The target was a sulfotransferase family protein from Alphaproteobacteria.

Target sequence: MIFEDRKVIFLHVPKTGGNSIQDTLRDYTEDEIIISNKRQDGIERFELRNKKFGNLRKHSSLQEYKLALQNDFYKYQIFTTIRNPFDRLVSFYFSPHRGEVDFSPKEFSEFVRKQEPLENFLSIRRGFFNNLKPYDQVNYLKFENLGEDFKKLCRALHIDPPTLSHRNISKRLDYKECFDAKLKRWVEKQHRFEILIGNYKF

Starting minibinder sequence: MSEEELKKKFLENFDFKKLFKEFGISENVEIEVEAVKDPEDGELYVFVDVFDKKSDSLVYNFIFDKDMNKLLVFFKF

The two are predicted to dock like this:
Amino acid sequence: MIFEDRKVIFLHVPKTGGNSIQDTLRDYTEDEIIISNKRQDGIERFELRNKKFGNLRKHSSLQEYKLALQNDFYKYQIFTTIRNPFDRLVSFYFSPHRGEVDFSPKEFSEFVRKQEPLENFLSIRRGFFNNLKPYDQVNYLKFENLGEDFKKLCRALHIDPPTLSHRNISKRLDYKECFDAKLKRWVEKQHRFEILIGNYKF
Amino acid sequence: MSEEELKKKFLENFDFKKLFKEFGISENVEIEVEAVKDPEDGELYVFVDVFDKKSDSLVYNFIFDKDMNKLLVFFKF
């Protein structure tokens, strides 16, 4: 989500509370936010489009914004949301847009191993070595403290904080029951930056 | 050289005791070593992850170049 006049980018990492932020701030962006429920299953399908930057989407990476803006990129303040990676991965696995899924340790493990780590969203460089850490100039909003942390984004936008109405602030599941020791370690290695930046623990 | 060959060479030749002494890491740890090829630049890297045995928590991640002589970056948790 880009706020061109205010020189702010909000990056929406999946399942970190970004839907609430994008919906609340929709009138301040040049992005068009499209909400649909085409299948009548009660699942909100949230899309993002920008006429000037036609390749940008709801979950576009920081590198995609860098490509779109070129040298103007460095004029922007970067905000994103982060969440406990174990809690995020469980929330993602049981997301309504995946249909009705039962918990299966094998299927959960396969799903978890396919998910991208934080650095893939927040790198401005190509290559795995160049993605050894997120871009240094990122402001993090914690999912677990989103009501207060959202005010940081509003200050950067020079607006009074609107009411952040959000149903996803409550705990959905006890994620500790979903991970065996092997998968827990794998997540710690792959999602190390969420843990490091957020000071998260299992 | 393949990722598997680099991992084996690293495990055989790297001085983990020197690393542990330099970073104050106790012997009550478990390590996991992975050699990874970057698909974008084609270069090989070695990841060393250190887990505390008592808490079963990641406490260090070290990243080395393919030549095992250069610590590129590390993270403490």

All structures and binding effects described here were computed, and would need confirmation by experiment.

## Candidate 1: Leu58Glu

The starting design served as the first reference. Its Leu58, on strand 3, lay against target Glu188 and made a backbone hydrogen bond to it. If Leu58Glu went ahead, the reference was predicted to be by far the better binder. No reliable pose emerged, possibly because the new carboxylate repelled Glu188.

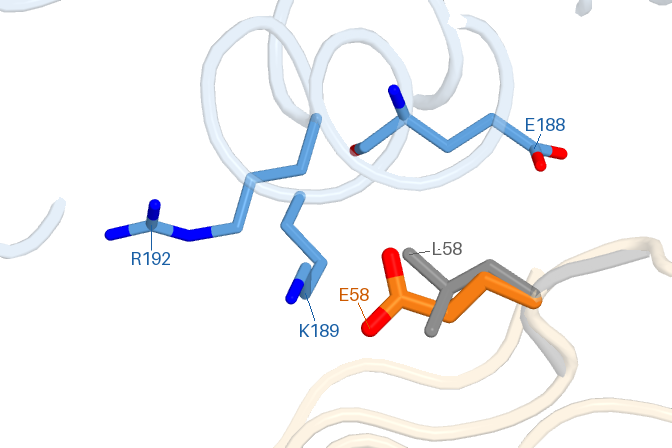
Leu58Glu overlaid on the reference pose, with the old side chain gray, the new one orange, and target Glu188, Lys189 and Arg192 blue. Throughout, dashed lines are the polar contacts of just the one model drawn; some don't hold up in repeat predictions, and the text doesn't count them.

## Candidate 2: Glu32Tyr

Binder Glu32, on strand 1, formed salt bridges with target Arg185 and Lys189. Modeling suggested that Glu32Tyr greatly loosened binding relative to the reference. The binder could not be placed with confidence, probably because a neutral ring could not replace the charge pairing.

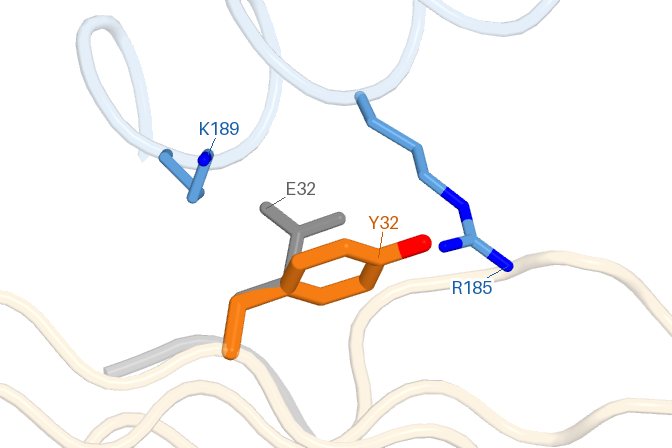
Glu32Tyr overlaid on the reference pose, with target Arg185 and Lys189.

## Candidate 3: Leu58Tyr

Leu58Tyr put an aromatic ring where the binder's leucine met target Glu188. It left the predicted hold far looser than the reference's, and the pose uncertain. Since glutamate had also fared badly, the site seemed to prefer a moderately sized, nonpolar side chain.

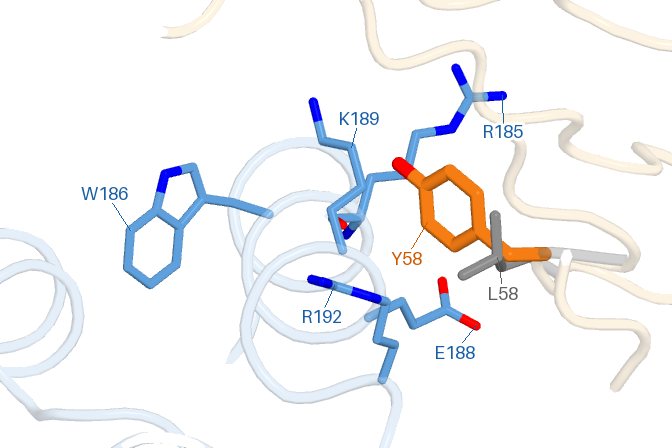
Leu58Tyr overlaid on the reference pose, with target Arg185, Trp186, Glu188, Lys189 and Arg192.

## Candidate 4: Ser57Glu

Binder Ser57, on strand 3, only grazed target Lys184 and Glu188. Our model estimated that Ser57Glu sharply diminished binding, and it gave no dependable pose. Glutamate might have paired with Lys184, but its added bulk or repulsion from Glu188 may have mattered more.

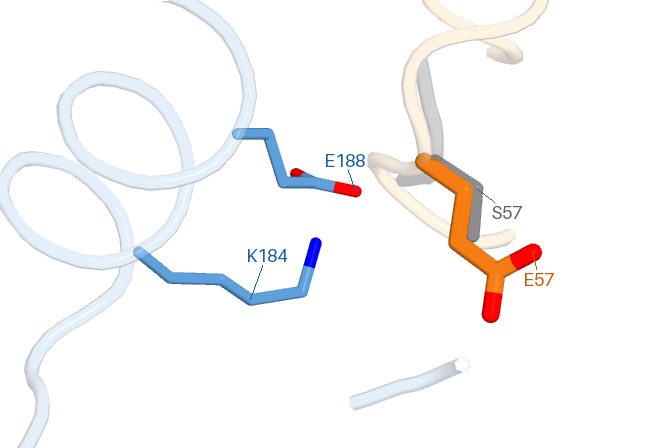
Ser57Glu overlaid on the reference pose, with target Lys184 and Glu188.

## Candidate 5: Phe51Tyr

Binder Phe51, on strand 2, rested against target Arg185 and Lys189. If Phe51Tyr went ahead, the reference was expected to bind far better. The candidate's placement was uncertain. Only a hydroxyl had been added, which suggested a site with little room or little tolerance for a polar group.

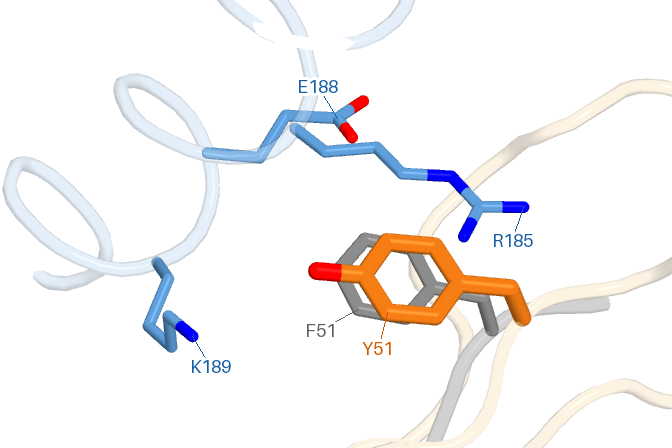
Phe51Tyr with target Arg185, Glu188 and Lys189.

## Candidate 6: Asp49Gln

Binder Asp49, on strand 2, touched target Lys189 without forming a salt bridge. Modeling suggested that Asp49Gln made binding much looser than in the reference. No convincing complex resulted; perhaps a flexible amide gave up general attraction to the lysine without adding useful packing.

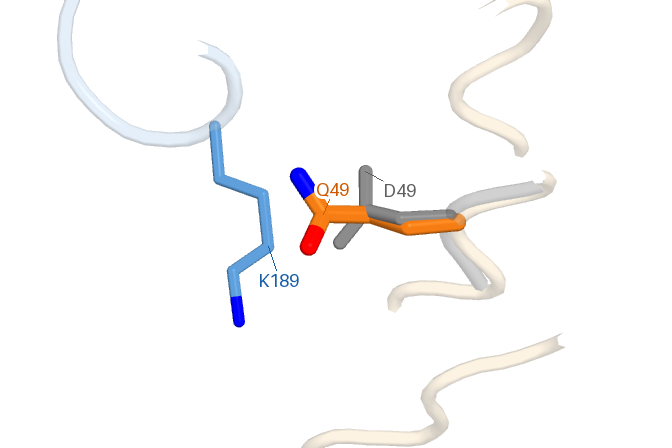
Asp49Gln overlaid on the reference pose, with target Lys189.

## Candidate 7: Phe75Gly

Phe75Gly removed a ring on binder strand 4 that sat against target Phe193. The predicted hold was far looser than the reference's, with no well-defined pose. Lost hydrophobic contact was a likely cause, and glycine's flexibility could also have destabilized the strand.

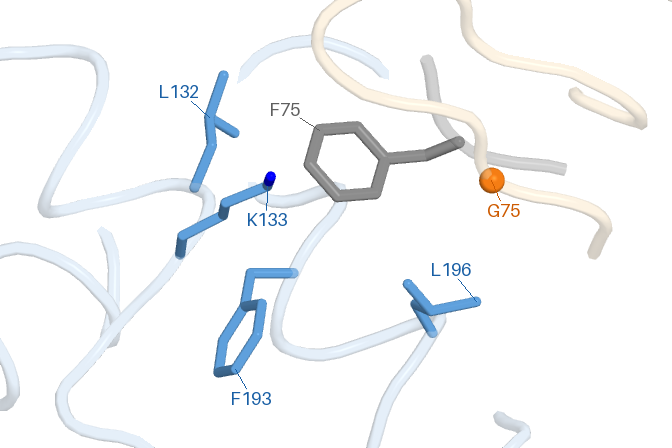
Phe75Gly with target Leu132, Lys133, Phe193 and Leu196.

## Candidate 8: Glu30Asp

Glu30Asp shortened an acid on binder strand 1 that formed a salt bridge with target Arg185. Our model estimated essentially no change in binding, and the reference was kept. Aspartate preserved the bridge, although binder Leu72 lost contact with target Phe129. Either length of acid apparently sufficed.

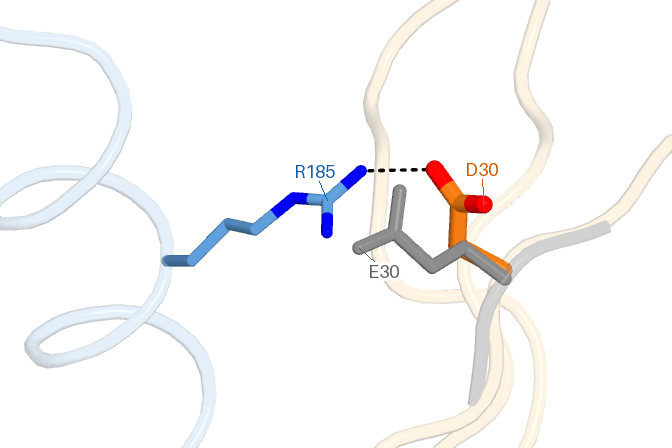
Glu30Asp with target Arg185.

## Candidate 9: Glu32Trp

Glu32Trp placed a bulky indole where the binder's glutamate bridged target Arg185 and Lys189. If it went ahead, the reference was predicted to remain much the stronger binder. As with tyrosine, no trustworthy pose appeared, supporting the idea that aromatic surface could not substitute for negative charge here.

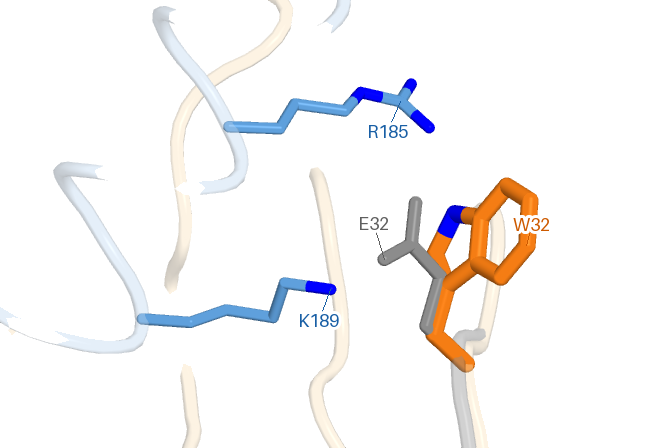
Glu32Trp overlaid on the reference pose, with target Arg185 and Lys189.

## Candidate 10: Asp49Tyr

Asp49Tyr exchanged the binder's small acid beside target Lys189 for an aromatic residue. The modeled complex suggested much tighter binding, and this candidate became the reference. Tyr49 contacted the same lysine. Its broad, rigid ring plausibly covered the lysine's hydrocarbon stem better than aspartate or glutamine could.

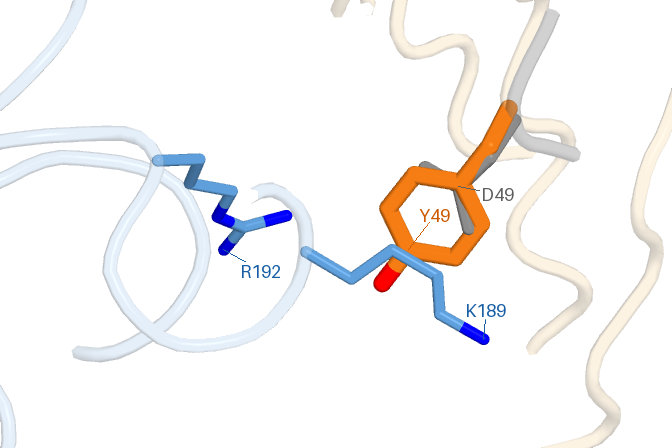
Asp49Tyr with target Lys189 and Arg192.

## Candidate 11: Phe51Val

With Tyr49 in place, Phe51Val shrank the binder side chain that lay across target Arg185 and Lys189. It left the predicted hold looser than the reference's and was dropped. Val51 reached Arg185 but not Lys189, so it was probably too small to replace the ring.

Nearby, binder Asp56 gained a backbone hydrogen bond to Arg185, and binder Leu58 settled against Arg185 and Lys189. However, Leu58 lost its backbone hydrogen bond to target Glu188, and binder Glu30 lost its salt bridge to Arg185.

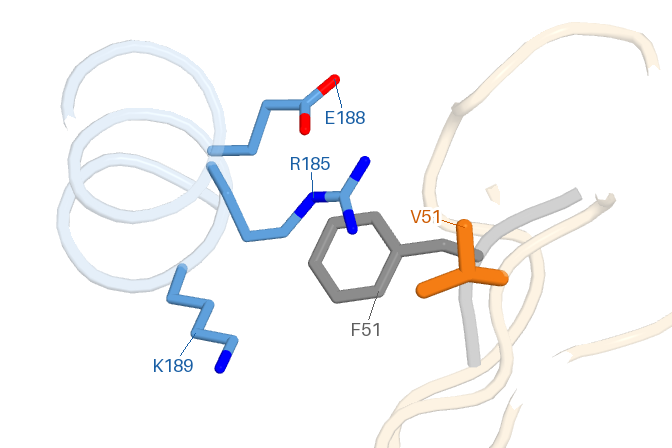
Phe51Val with target Arg185, Glu188 and Lys189.

## Candidate 12: Asp41Ile

Asp41 sat in a binder loop and had no persistent contact with the target. Our model estimated that Asp41Ile boosted binding, and it joined Tyr49 in the new reference. Ile41 made no lasting contact either, so the contacts did not explain the gain. A nonpolar residue may simply have suited the surroundings of target Phe128.

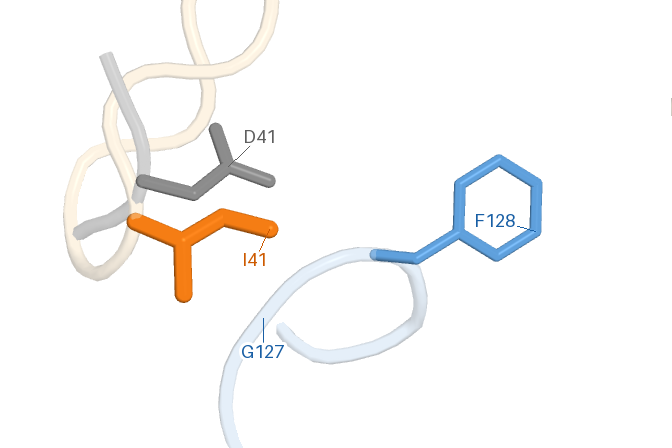
Asp41Ile with target Gly127 and Phe128.

## Candidate 13: Phe47Gln

Binder Phe47, on strand 2, had touched target Phe128 at the start but lay against target Arg192 in the current reference. If Phe47Gln went ahead, the reference was predicted to be outperformed, so this candidate replaced it.

Gln47 only brushed Arg192. Elsewhere, binder Ile41 and Glu43 gained contact with Phe128 and binder Val73 with target Lys133, while binder Glu40 left target Arg126. The benefit may have been indirect, with removal of the ring letting the binder settle differently.

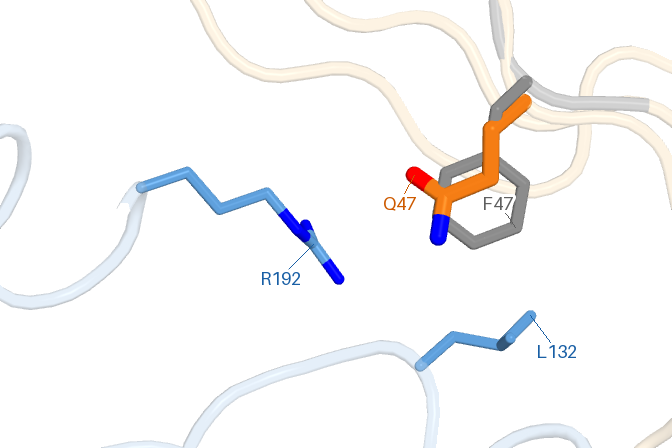
Phe47Gln with target Leu132 and Arg192.

## Candidate 14: Asp65Asn

Asp65Asn neutralized a binder loop residue that made no sustained contact with the target. The modeled complex suggested about the same binding as the reference, which was retained. Asn65 also stayed clear of the target, presumably too distant for the charge to matter.

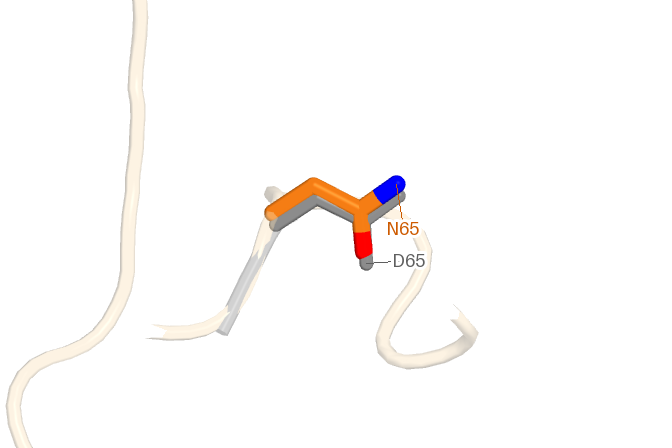
Asp65Asn, with no target residue near enough to be drawn.

## Candidate 15: Tyr49Glu

Tyr49Glu replaced the binder's ring against target Lys189 with an acid longer than the original aspartate. It left the predicted hold far looser than the reference's, with no reliable placement. Alongside the glutamine result, this suggested that the position benefited more from a broad packing surface than from a flexible polar chain, even one of complementary charge.

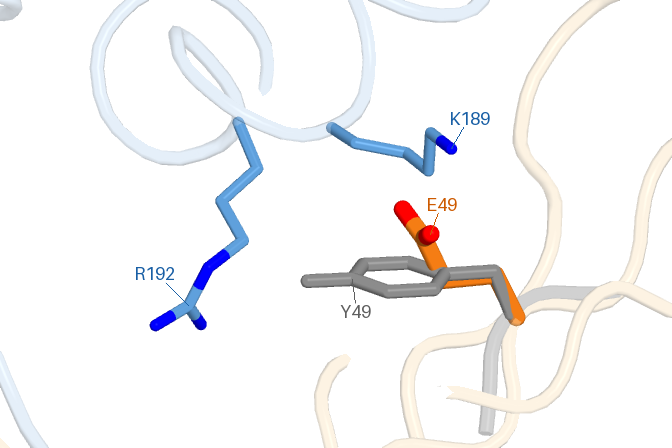
Tyr49Glu overlaid on the reference pose, with target Lys189 and Arg192.

## Candidate 16: Ile41Leu

Ile41Leu moved the branch point of the binder loop side chain that now touched target Phe128. Our model estimated that binding hardly changed, so the reference kept isoleucine. Leu41 contacted Phe128 and also target Gly127. Nonpolar character seemed more important here than exact shape.

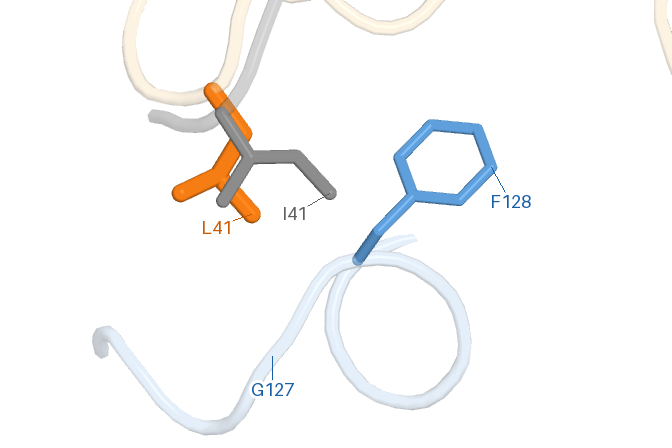
Ile41Leu with target Gly127 and Phe128.

## Candidate 17: Phe75Gly

Phe75Gly was applied to the current reference, where the binder's ring contacted target Lys133, Phe193 and Leu196. If it went ahead, the reference was expected to be the far better binder, and it was not adopted. Gly75 held no stable contact, and binder Ile41, Glu43 and Tyr45 all lost their packing against target Phe128. The ring therefore appeared to help seat other parts of the interface too.

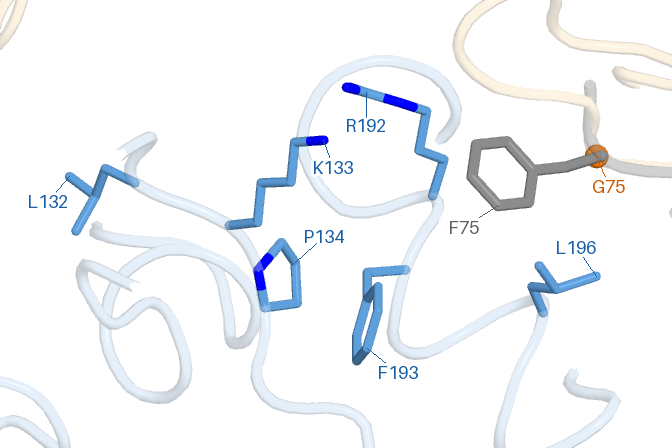
Phe75Gly with target Leu132, Lys133, Pro134, Arg192, Phe193 and Leu196.

## Final design

The best design overall was candidate 13, carrying Asp41Ile, Phe47Gln and Asp49Tyr. It was predicted to bind far better than the starting design, with a confidently modeled interface.

Final sequence: MSEEELKKKFLENFDFKKLFKEFGISENVEIEVEAVKDPEIGELYVQVYVFDKKSDSLVYNFIFDKDMNKLLVFFKF

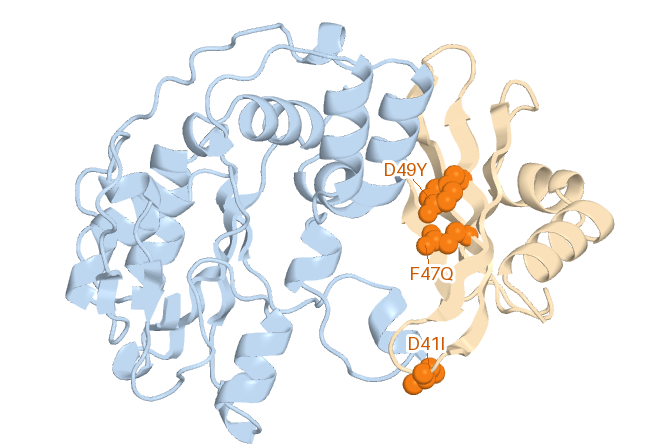
The whole final complex, with the target pale blue, the binder pale orange, and the side chains from Asp41Ile, Phe47Gln and Asp49Tyr as orange spheres.

## What the predictions favored

Along the target helix bearing Lys184, Arg185 and Lys189, the predictions favored both charge pairing and nonpolar packing. Binder Glu30, Glu32, Glu34 and Asp56 supplied salt bridges, with aspartate also acceptable at 30. Packing was best with tyrosine at binder position 49, phenylalanine at 51 and leucine at 58, the last against target Glu188.

The target's hydrophobic surface favored an anchoring ring at binder position 75, against target Phe193 and Leu196, and isoleucine or leucine at 41, beside target Phe128. Glutamine was preferred to phenylalanine at binder position 47. Binder Tyr45, Ile63, Leu72, Val73 and Phe77 also covered hydrophobic target residues, but were never varied.

The predictions argued against aromatic replacements for binder Glu32, glutamine or glutamate at 49, tyrosine or valine at 51, glutamate at 57, glutamate or tyrosine at 58, and glycine at 75. Although this target face was rich in basic residues, they favored keeping the existing salt bridges and packing around them over introducing more acids.